# Mutating a minibinder against very short patch repair endonuclease

The target is bacterial very short patch repair endonuclease.

Target sequence: MSETRSKRHPELVRDEATSKRLGRVRQRDTGPELIVRRMLHGLGGRYRRSSKKLPGSPDIVNWSRRWAVFVHGCFWHWHNDCGRASVPKRNRAFWLAKLNANRRRDCRVIADLEALGFRTMVLWECEIEERPLDVERKLSRFLARVAR

Starting binder sequence: SELERRRKKERKELRKIFEEEVEFLLEMKDKVTRETYKSWVNQVKSQAEKVKEDSEDEELKKMMDKFIKKLEGML

Predicted complex (target, then binder):
């Protein structure tokens, strides 16, 4: 392979079945989630791990400041304009219906949290893994906003 | 022809999908922040743009253009 980047993408998996198994082994304490928690530590952000009492069981919460952070897998949560979230052209209507149902569920969770006075942020696994400095900057701005 | 039959079926299915997404967005508009709402509108717009880009069916492209314009007006 003589591309400017290794192969195609750092997270591109050569075996779809293996990728799906690995992506579902642990839904909590994933590599990207641990990276985000370390960023929060460095930024002085106080948080607790998810509570089932909140809509959607956000990965990272702060109850007293009323904010929540979700760490989303790009395919299952359908990250916009992301190569990890490509929709197959074959059976396109089927896939759009399925992924839009997932997206609407995510949207309702966000609406429920906002109705409880929470501010929310979604961080995508591809961004965390590929552009961690950009993610840290987003987190810093978010923490500044929710402190007011 | 078989191709046209498949295209007519796909157009019907995709019309329903995008009509449901627009209806959902309108339902949610007053339930979330303006920033959150605009983000969701742009996500659905990107779906329509991708369908248009990937299709050779001119009628489907015209349908997607109508949805794209509608979504732009909702921003």
């Amino acid at each position: 392979m003589s591309e400017t980047r290794s192969k195609r993408h750092p997270e591109l998996v050569r075996d779809e079945a293996t990728s799906k198994r690995l992506g579902r082994v642990r839904q909590r304490d994933t590599g990207p989630e641990l990276i985000v928690r370390r960023m929060l530590h460095g930024l002085g952000g106080r948080y607790r791990r998810s509570s089932k009492k909140l809509p959607g069981s956000p990965d990272i919460v702060n109850w007293s400041r009323r904010w929540a952070v979700f760490v989303h897998g790009c395919f299952w949560h359908w990250h916009n304009d992301c190569g990890r979230a490509s929709v197959p052209k074959r059976n396109r209507a089927f896939w759009l219906a399925k992924l839009n149902a997932n997206r609407r569920r995510d949207c309702r969770v966000i609406a429920d949290l906002e109705a409880l006075g929470f501010r929310t942020m979604v961080l995508w696994e591809c961004e965390i893994e590929e552009r961690p400095l950009d993610v840290e900057r987003k987190l810093s701005r978010f923490l500044a906003r929710v402190a007011r | 022809s078989e191709l046209e039959r498949r295209r007519k079926k796909e157009r019907k299915e995709l019309r329903k999908i995008f009509e449901e997404e627009v209806e959902f967005l309108l339902e949610m508009k007053d339930k979330v922040t303006r920033e959150t709402y605009k983000s969701w509108v742009n996500q659905v717009k990107s779906q329509a743009e991708k369908v248009k880009e990937d299709s050779e069916d001119e009628e489907l492209k015209k349908m997607m253009d109508k949805f794209i314009k509608k979504l732009e007006g909702m921003l």

All structures and binding outcomes here are computed predictions, not measurements.

## Along the target's helical face

Q: Should a binder carrying E13N, M28Q, Q47F and L60K bind worse than the starting design, our current lead?

A: Yes, it is predicted to bind far worse. In helix 1, Asn13 and Gln28 give up their predecessors' packing on target Ala93 and Arg108. In helix 2, Phe47 lies against target Trp78, Asn80 and Arg103 but cannot make Gln47's hydrogen bond to target Asn100. Lys60 has no lasting contact, and binder Glu10 loses its salt bridge to target Arg92. No single mutation can be blamed.

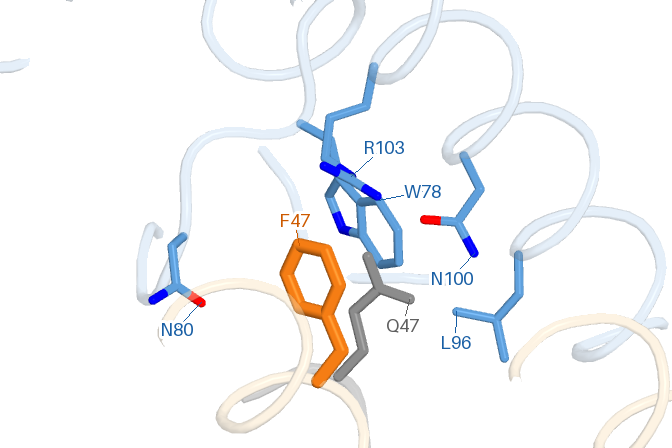
Q47F near target Trp78, Asn80, Leu96, Asn100 and Arg103, with the old side chain gray, the new one orange and target residues blue. Dashes in these pictures mark polar contacts in a single prediction; only those that persist from model to model count as bonds in the text.

Q: Do E10L, E13L, L14E and F24Y together damage the interface?

A: Yes, predicted binding suffers greatly. In the current lead, Glu10 pairs with target Arg92, Glu13 and Leu14 rest on target Ala93, and Phe24 lies against target Arg104, Cys107 and Arg108. The variant cannot be placed reliably, so its contacts are unknown. Putting a charge on Leu14's nonpolar resting place is one plausible cost.

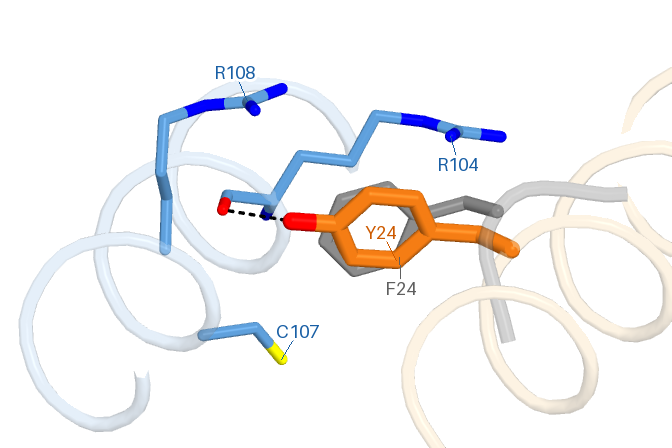
F24Y beside target Arg104, Cys107 and Arg108.

Q: Which binds more tightly, the current lead or a variant with E21W, F24W, K31M and V44W?

A: The current lead, by a wide predicted margin. Binder Glu21 forms salt bridges with target Arg103 and Arg104, which Trp21 exchanges for contacts with target Trp78 and Asn100. Trp24 loses target Arg108, Met31 stays peripheral, and Trp44 settles against target Arg103 and Arg104. Aromatic packing seems a poor substitute for an acid there, though this trial does not isolate it.

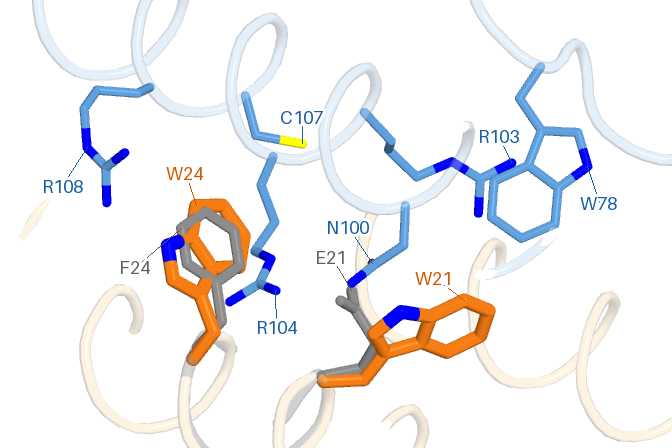
E21W and F24W among target Trp78, Asn100, Arg103, Arg104, Cys107 and Arg108.

Q: If you tried K29R, what would you anticipate?

A: Essentially no change in predicted binding. Neither lysine nor arginine at this helix 1 position keeps contact with the target, and the charge is unchanged.

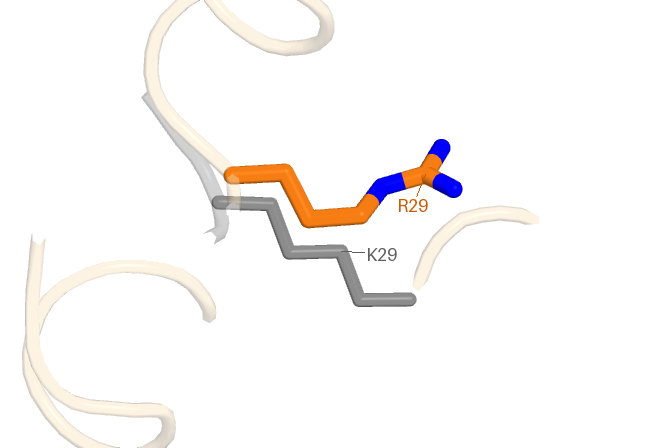
K29R, with no target residue close enough to draw.

Q: Is it true, as my colleague thinks, that combining E10D, W40L, Q43N and L60F weakens binding?

A: No, predicted binding is comparable. The shorter Asp10 loses the salt bridge to target Arg92, but binder Asp54 forms one. Leu40 keeps Trp40's contact with target Cys107 while losing Ile110, and the binder's hydrogen bonds to target Glu114 disappear. Asn43 adds hydrogen bonds to target Asn80 and Arg103, and Phe60 stays clear. Gains and losses may cancel.

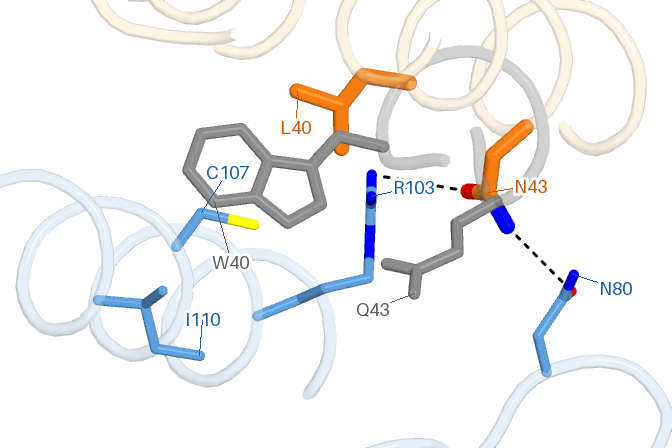
W40L and Q43N near target Asn80, Arg103, Cys107 and Ile110.

Q: In choosing designs to keep, should we expect E10R to bind worse than the current lead?

A: Yes, the prediction is worse. Arg10 loses Glu10's salt bridge to target Arg92, and binder Val51 slips off that arginine, although binder Asp54 again pairs with it. Since the Asp10 variant tolerates losing the same bridge, the added positive charge may be what matters.

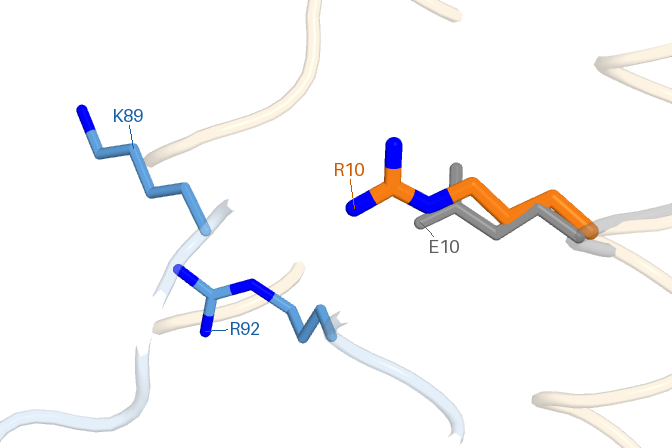
E10R near target Lys89 and Arg92.

Q: Can you tell me whether E21K, F24R, Q43M and D54N harm the interface?

A: Yes, the predicted damage is large. No dependable bound arrangement emerges. The mutations replace Glu21 and Phe24, which engage the arginines on the target's helix, along with the lightly engaged Gln43 and with Asp54, which rests on target Lys89. Adding positive charges opposite target Arg103, Arg104 and Arg108 probably causes repulsion.

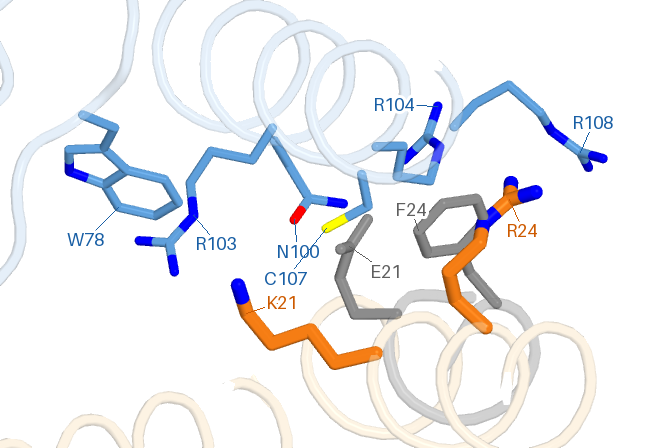
F24R and E21K with target Trp78, Asn100, Arg103, Arg104, Cys107 and Arg108.

## Around the target's loops and Arg92

Q: Compare the K16A, E20S, D54K and E56D variant with the current lead: which binds more tightly?

A: Neither, as they look equivalent in the prediction. Binder positions 16, 20 and 56 have no stable contact before or after. Lys54 gives up Asp54's packing on target Lys89 and only grazes Arg92, while binder Ser46 and Lys50 pick up polar contacts with target Asp81. The acid at position 54 appears dispensable here.

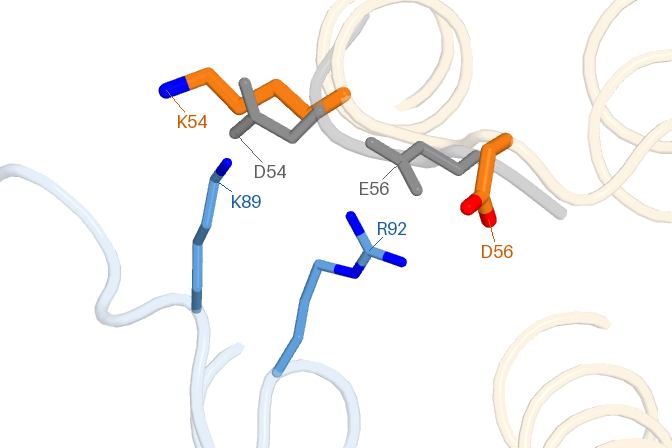
D54K and E56D with target Lys89 and Arg92.

Q: What outcome would you anticipate from S46Y?

A: Essentially the same predicted binding. In helix 2, Ser46 hydrogen-bonds to target Asn80, whereas Tyr46 spreads over target Trp78, Asn80 and Asp81. The loop accommodates a ring without evidently rewarding it.

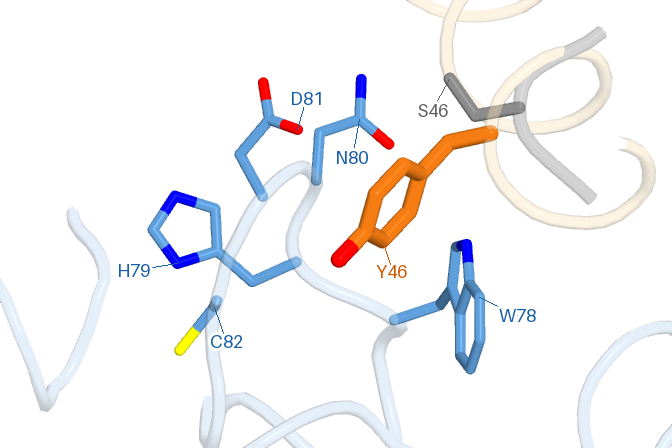
S46Y beside target Trp78, His79, Asn80, Asp81 and Cys82.

Q: My colleague thinks the S55E variant binds more poorly than the current lead. Do you agree?

A: No, computed binding is comparable. Ser55, in a binder loop, only brushes target Arg92, and Glu55 forms a salt bridge with it. However, binder Val51 stops packing on that arginine and binder Thr36 loses its hydrogen bond to target Glu114, which may offset the gain.

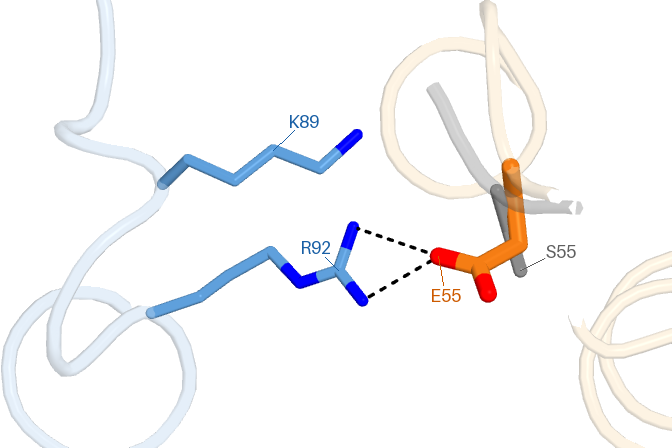
S55E near target Lys89 and Arg92.

Q: Should the variant with E13L, L14Y, E21R and K31N bind worse than the current lead?

A: Yes, far worse by prediction. Leu13 packs on target Ala93 and Leu96, Tyr14 trades Ala93 for a hydrogen bond to target Arg92, and Asn31 remains marginal. Arg21 contacts target Trp78 and Asn100 but loses Glu21's salt bridges. The binder shifts, pulling its Ile17 off target Ala93 and Ala97 and its Glu10 off Arg92. The charge reversal is a likely contributor.

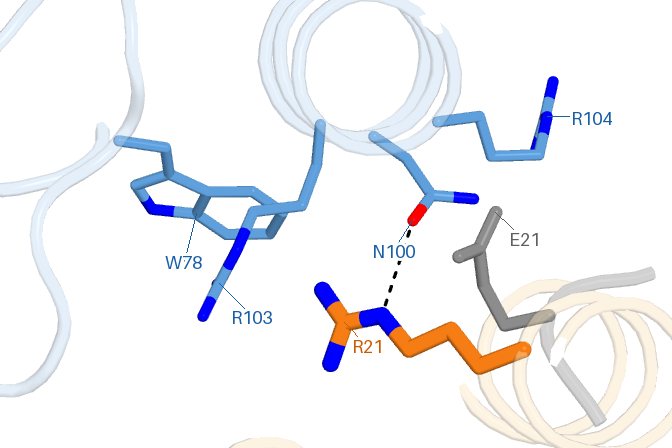
E21R with target Trp78, Asn100, Arg103 and Arg104.

Q: Does S46A damage the interface?

A: No, binding is predicted to hold. Ala46 loses Ser46's hydrogen bond to target Asn80 and gains nothing. Together with the tyrosine result, this suggests that the bond contributes little.

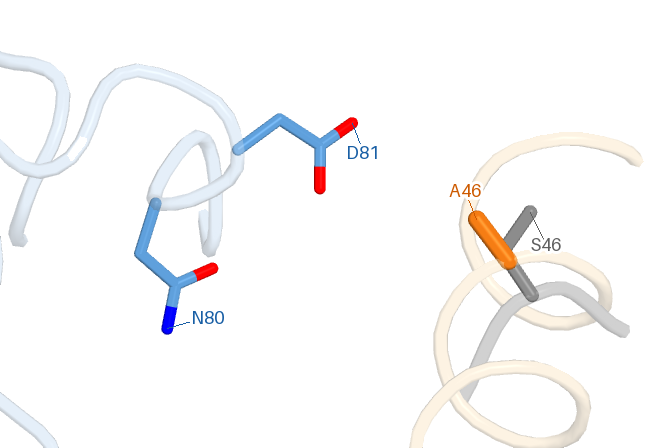
S46A near target Asn80 and Asp81.

Q: Between the K50Q variant and the current lead, which binds more tightly?

A: The K50Q variant is predicted to, and it becomes the current lead. Lys50, in helix 2, has no persistent contact. Gln50 packs on target Trp78 and Ser86 and hydrogen-bonds to the backbone of target Ala85 and Val87. An amide can both donate and accept hydrogen bonds, which probably suits this loop. Binder Ile17 and Phe18 also gain target Leu96, and binder Gln43 bonds to the backbone of target His77, while binder Thr36 and Val51 loosen their contacts.

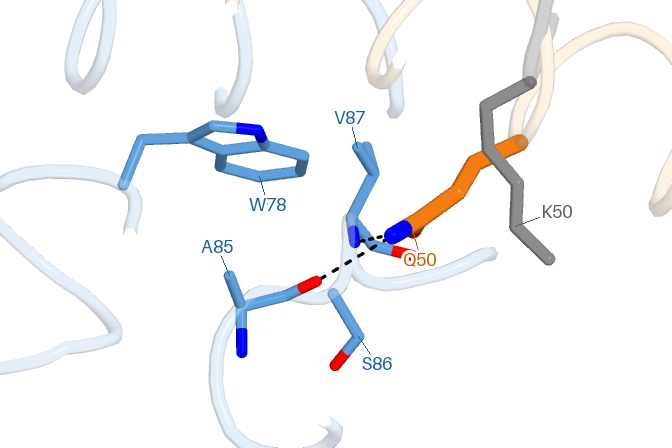
K50Q with target Trp78, Ala85, Ser86 and Val87.

Q: If you tried F24D, Q43W, V51E and S55Q together, what would you expect?

A: A large decline in predicted binding. The variant has no trustworthy placement on the target. In the current lead, Gln43 hydrogen-bonds to target His77, Trp78 and Arg103, while Val51 and Ser55 only skim target Arg92. Tryptophan may crowd Gln43's site, and aspartate lacks Phe24's broad packing surface, but their effects cannot be separated.

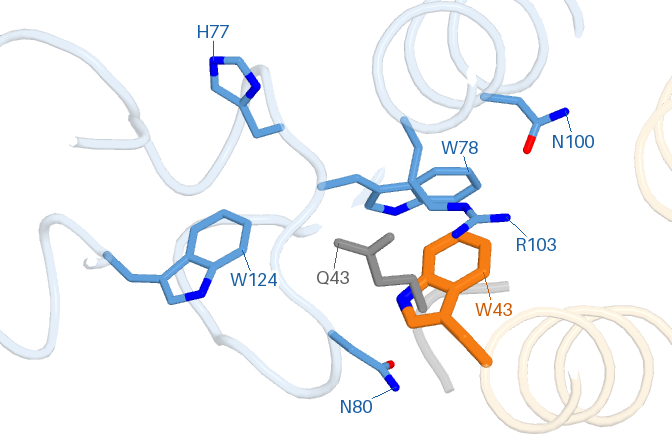
Q43W among target His77, Trp78, Asn80, Asn100, Arg103 and Trp124.

## Across binder helices 1 and 2

Q: Is my colleague right that T36R, S46G, Q47M and K69A together weaken binding?

A: No, the variant is predicted to bind more strongly, and all these mutations join K50Q in the current lead. Thr36 hardly reaches the target, whereas Arg36 packs on target Ile110, forms a salt bridge with Glu114 and hydrogen-bonds to Thr120. Met47 gives up Gln47's hydrogen bond to target Asn100 but packs on it, as well as on Trp78 and Leu96. Gly46 loses Ser46's hydrogen bonds, and position 69 stays out of contact. Arginine's reach and methionine's flexible, nonpolar chain are plausible benefits, but neither is tested alone.

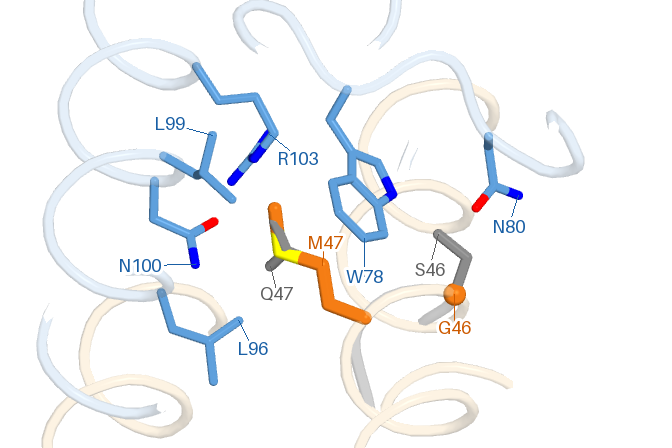
Q47M and S46G with target Trp78, Asn80, Leu96, Leu99, Asn100 and Arg103.

Q: Should E21R on its own bind worse than the current lead?

A: Yes, it is predicted to bind far worse. Arg21 still packs on target Asn100 and Arg104 and adds a hydrogen bond to Asn100. However, Glu21's salt bridges are gone, and a positive charge now sits close to target Arg103. Binder Asn42 and Gln43 also lose hydrogen bonds to target Asn80 and His77, respectively. This isolated mutation supports a need for an acid here, consistent with the earlier tryptophan, lysine and arginine variants.

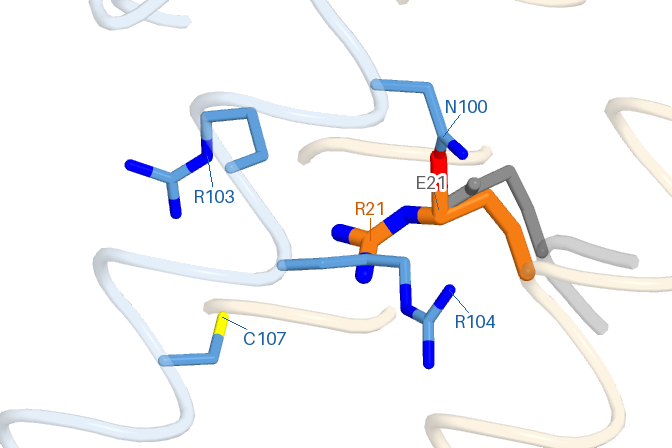
E21R beside target Asn100, Arg103, Arg104 and Cys107.

Q: Would Q43S damage the interface?

A: No, modelled binding holds. Ser43 keeps a backbone hydrogen bond to target Trp78 but loses Gln43's side-chain contacts with target His77, Trp78 and Arg103. Binder Arg36 gains packing on target Glu114. The contacts do not readily explain why the loss costs so little.

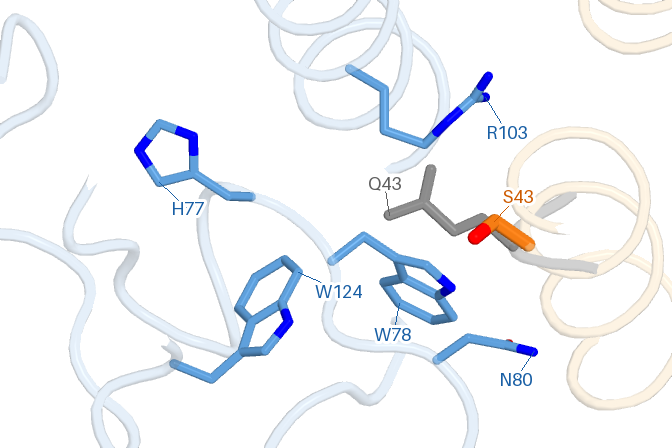
Q43S with target His77, Trp78, Asn80, Arg103 and Trp124.

Q: Which binds more tightly, the variant with L25N, K31R, R36E and S55N or the current lead?

A: The current lead is predicted to bind much more tightly. Binder positions 25, 31 and 55 make only glancing contact before and after. Glu36 loses Arg36's hold on target Ile110, Glu114 and Thr120 and places a negative charge near Glu114. Binder Gln50 also comes off target Trp78. The reversal at position 36 is the likeliest cause, though it is not isolated.

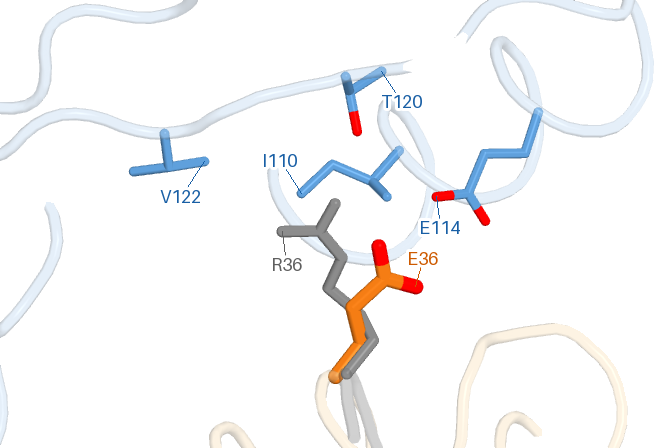
R36E near target Ile110, Glu114, Thr120 and Val122.

## The whole interface

The best design carries T36R, S46G, Q47M, K50Q and K69A. It is predicted to bind far better than the start, with a confidently modelled interface.

Final binder sequence: SELERRRKKERKELRKIFEEEVEFLLEMKDKVTRERYKSWVNQVKGMAEQVKEDSEDEELKKMMDKFIAKLEGML

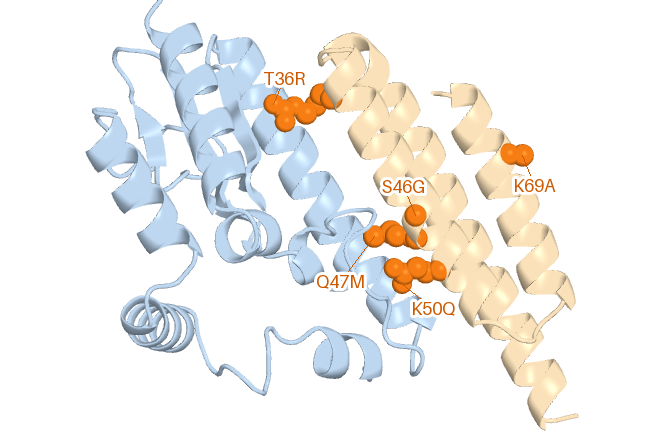
The final complex, with the target pale blue, the binder pale orange and side chains that differ from the start as orange spheres.

The predictions favor glutamate at binder position 21, facing target Arg103 and Arg104, and glutamine at 50, bonding to the target loop backbone at Ala85 and Val87. Single mutations support both choices. From grouped mutations, they also favor arginine at binder position 36, reaching target Glu114 and Thr120, and methionine at 47, against target Trp78 and Leu96.

Nonpolar packing completes the modelled interface: binder Leu14 and Ile17 cover target Ala93 and Leu96, binder Phe24 lies on target Arg104, Cys107 and Arg108, and binder Trp40 meets target Cys107 and Ile110. Every variant replacing Leu14 or Phe24 fares much worse in the predictions, although always alongside other mutations.

Binder positions 29 and 46 appear tolerant, and position 43 accepts smaller polar residues. The predictions argue against positive charge at binder positions 10 and 21 and, less directly, against negative charge at 36, where each would face a like charge on the target.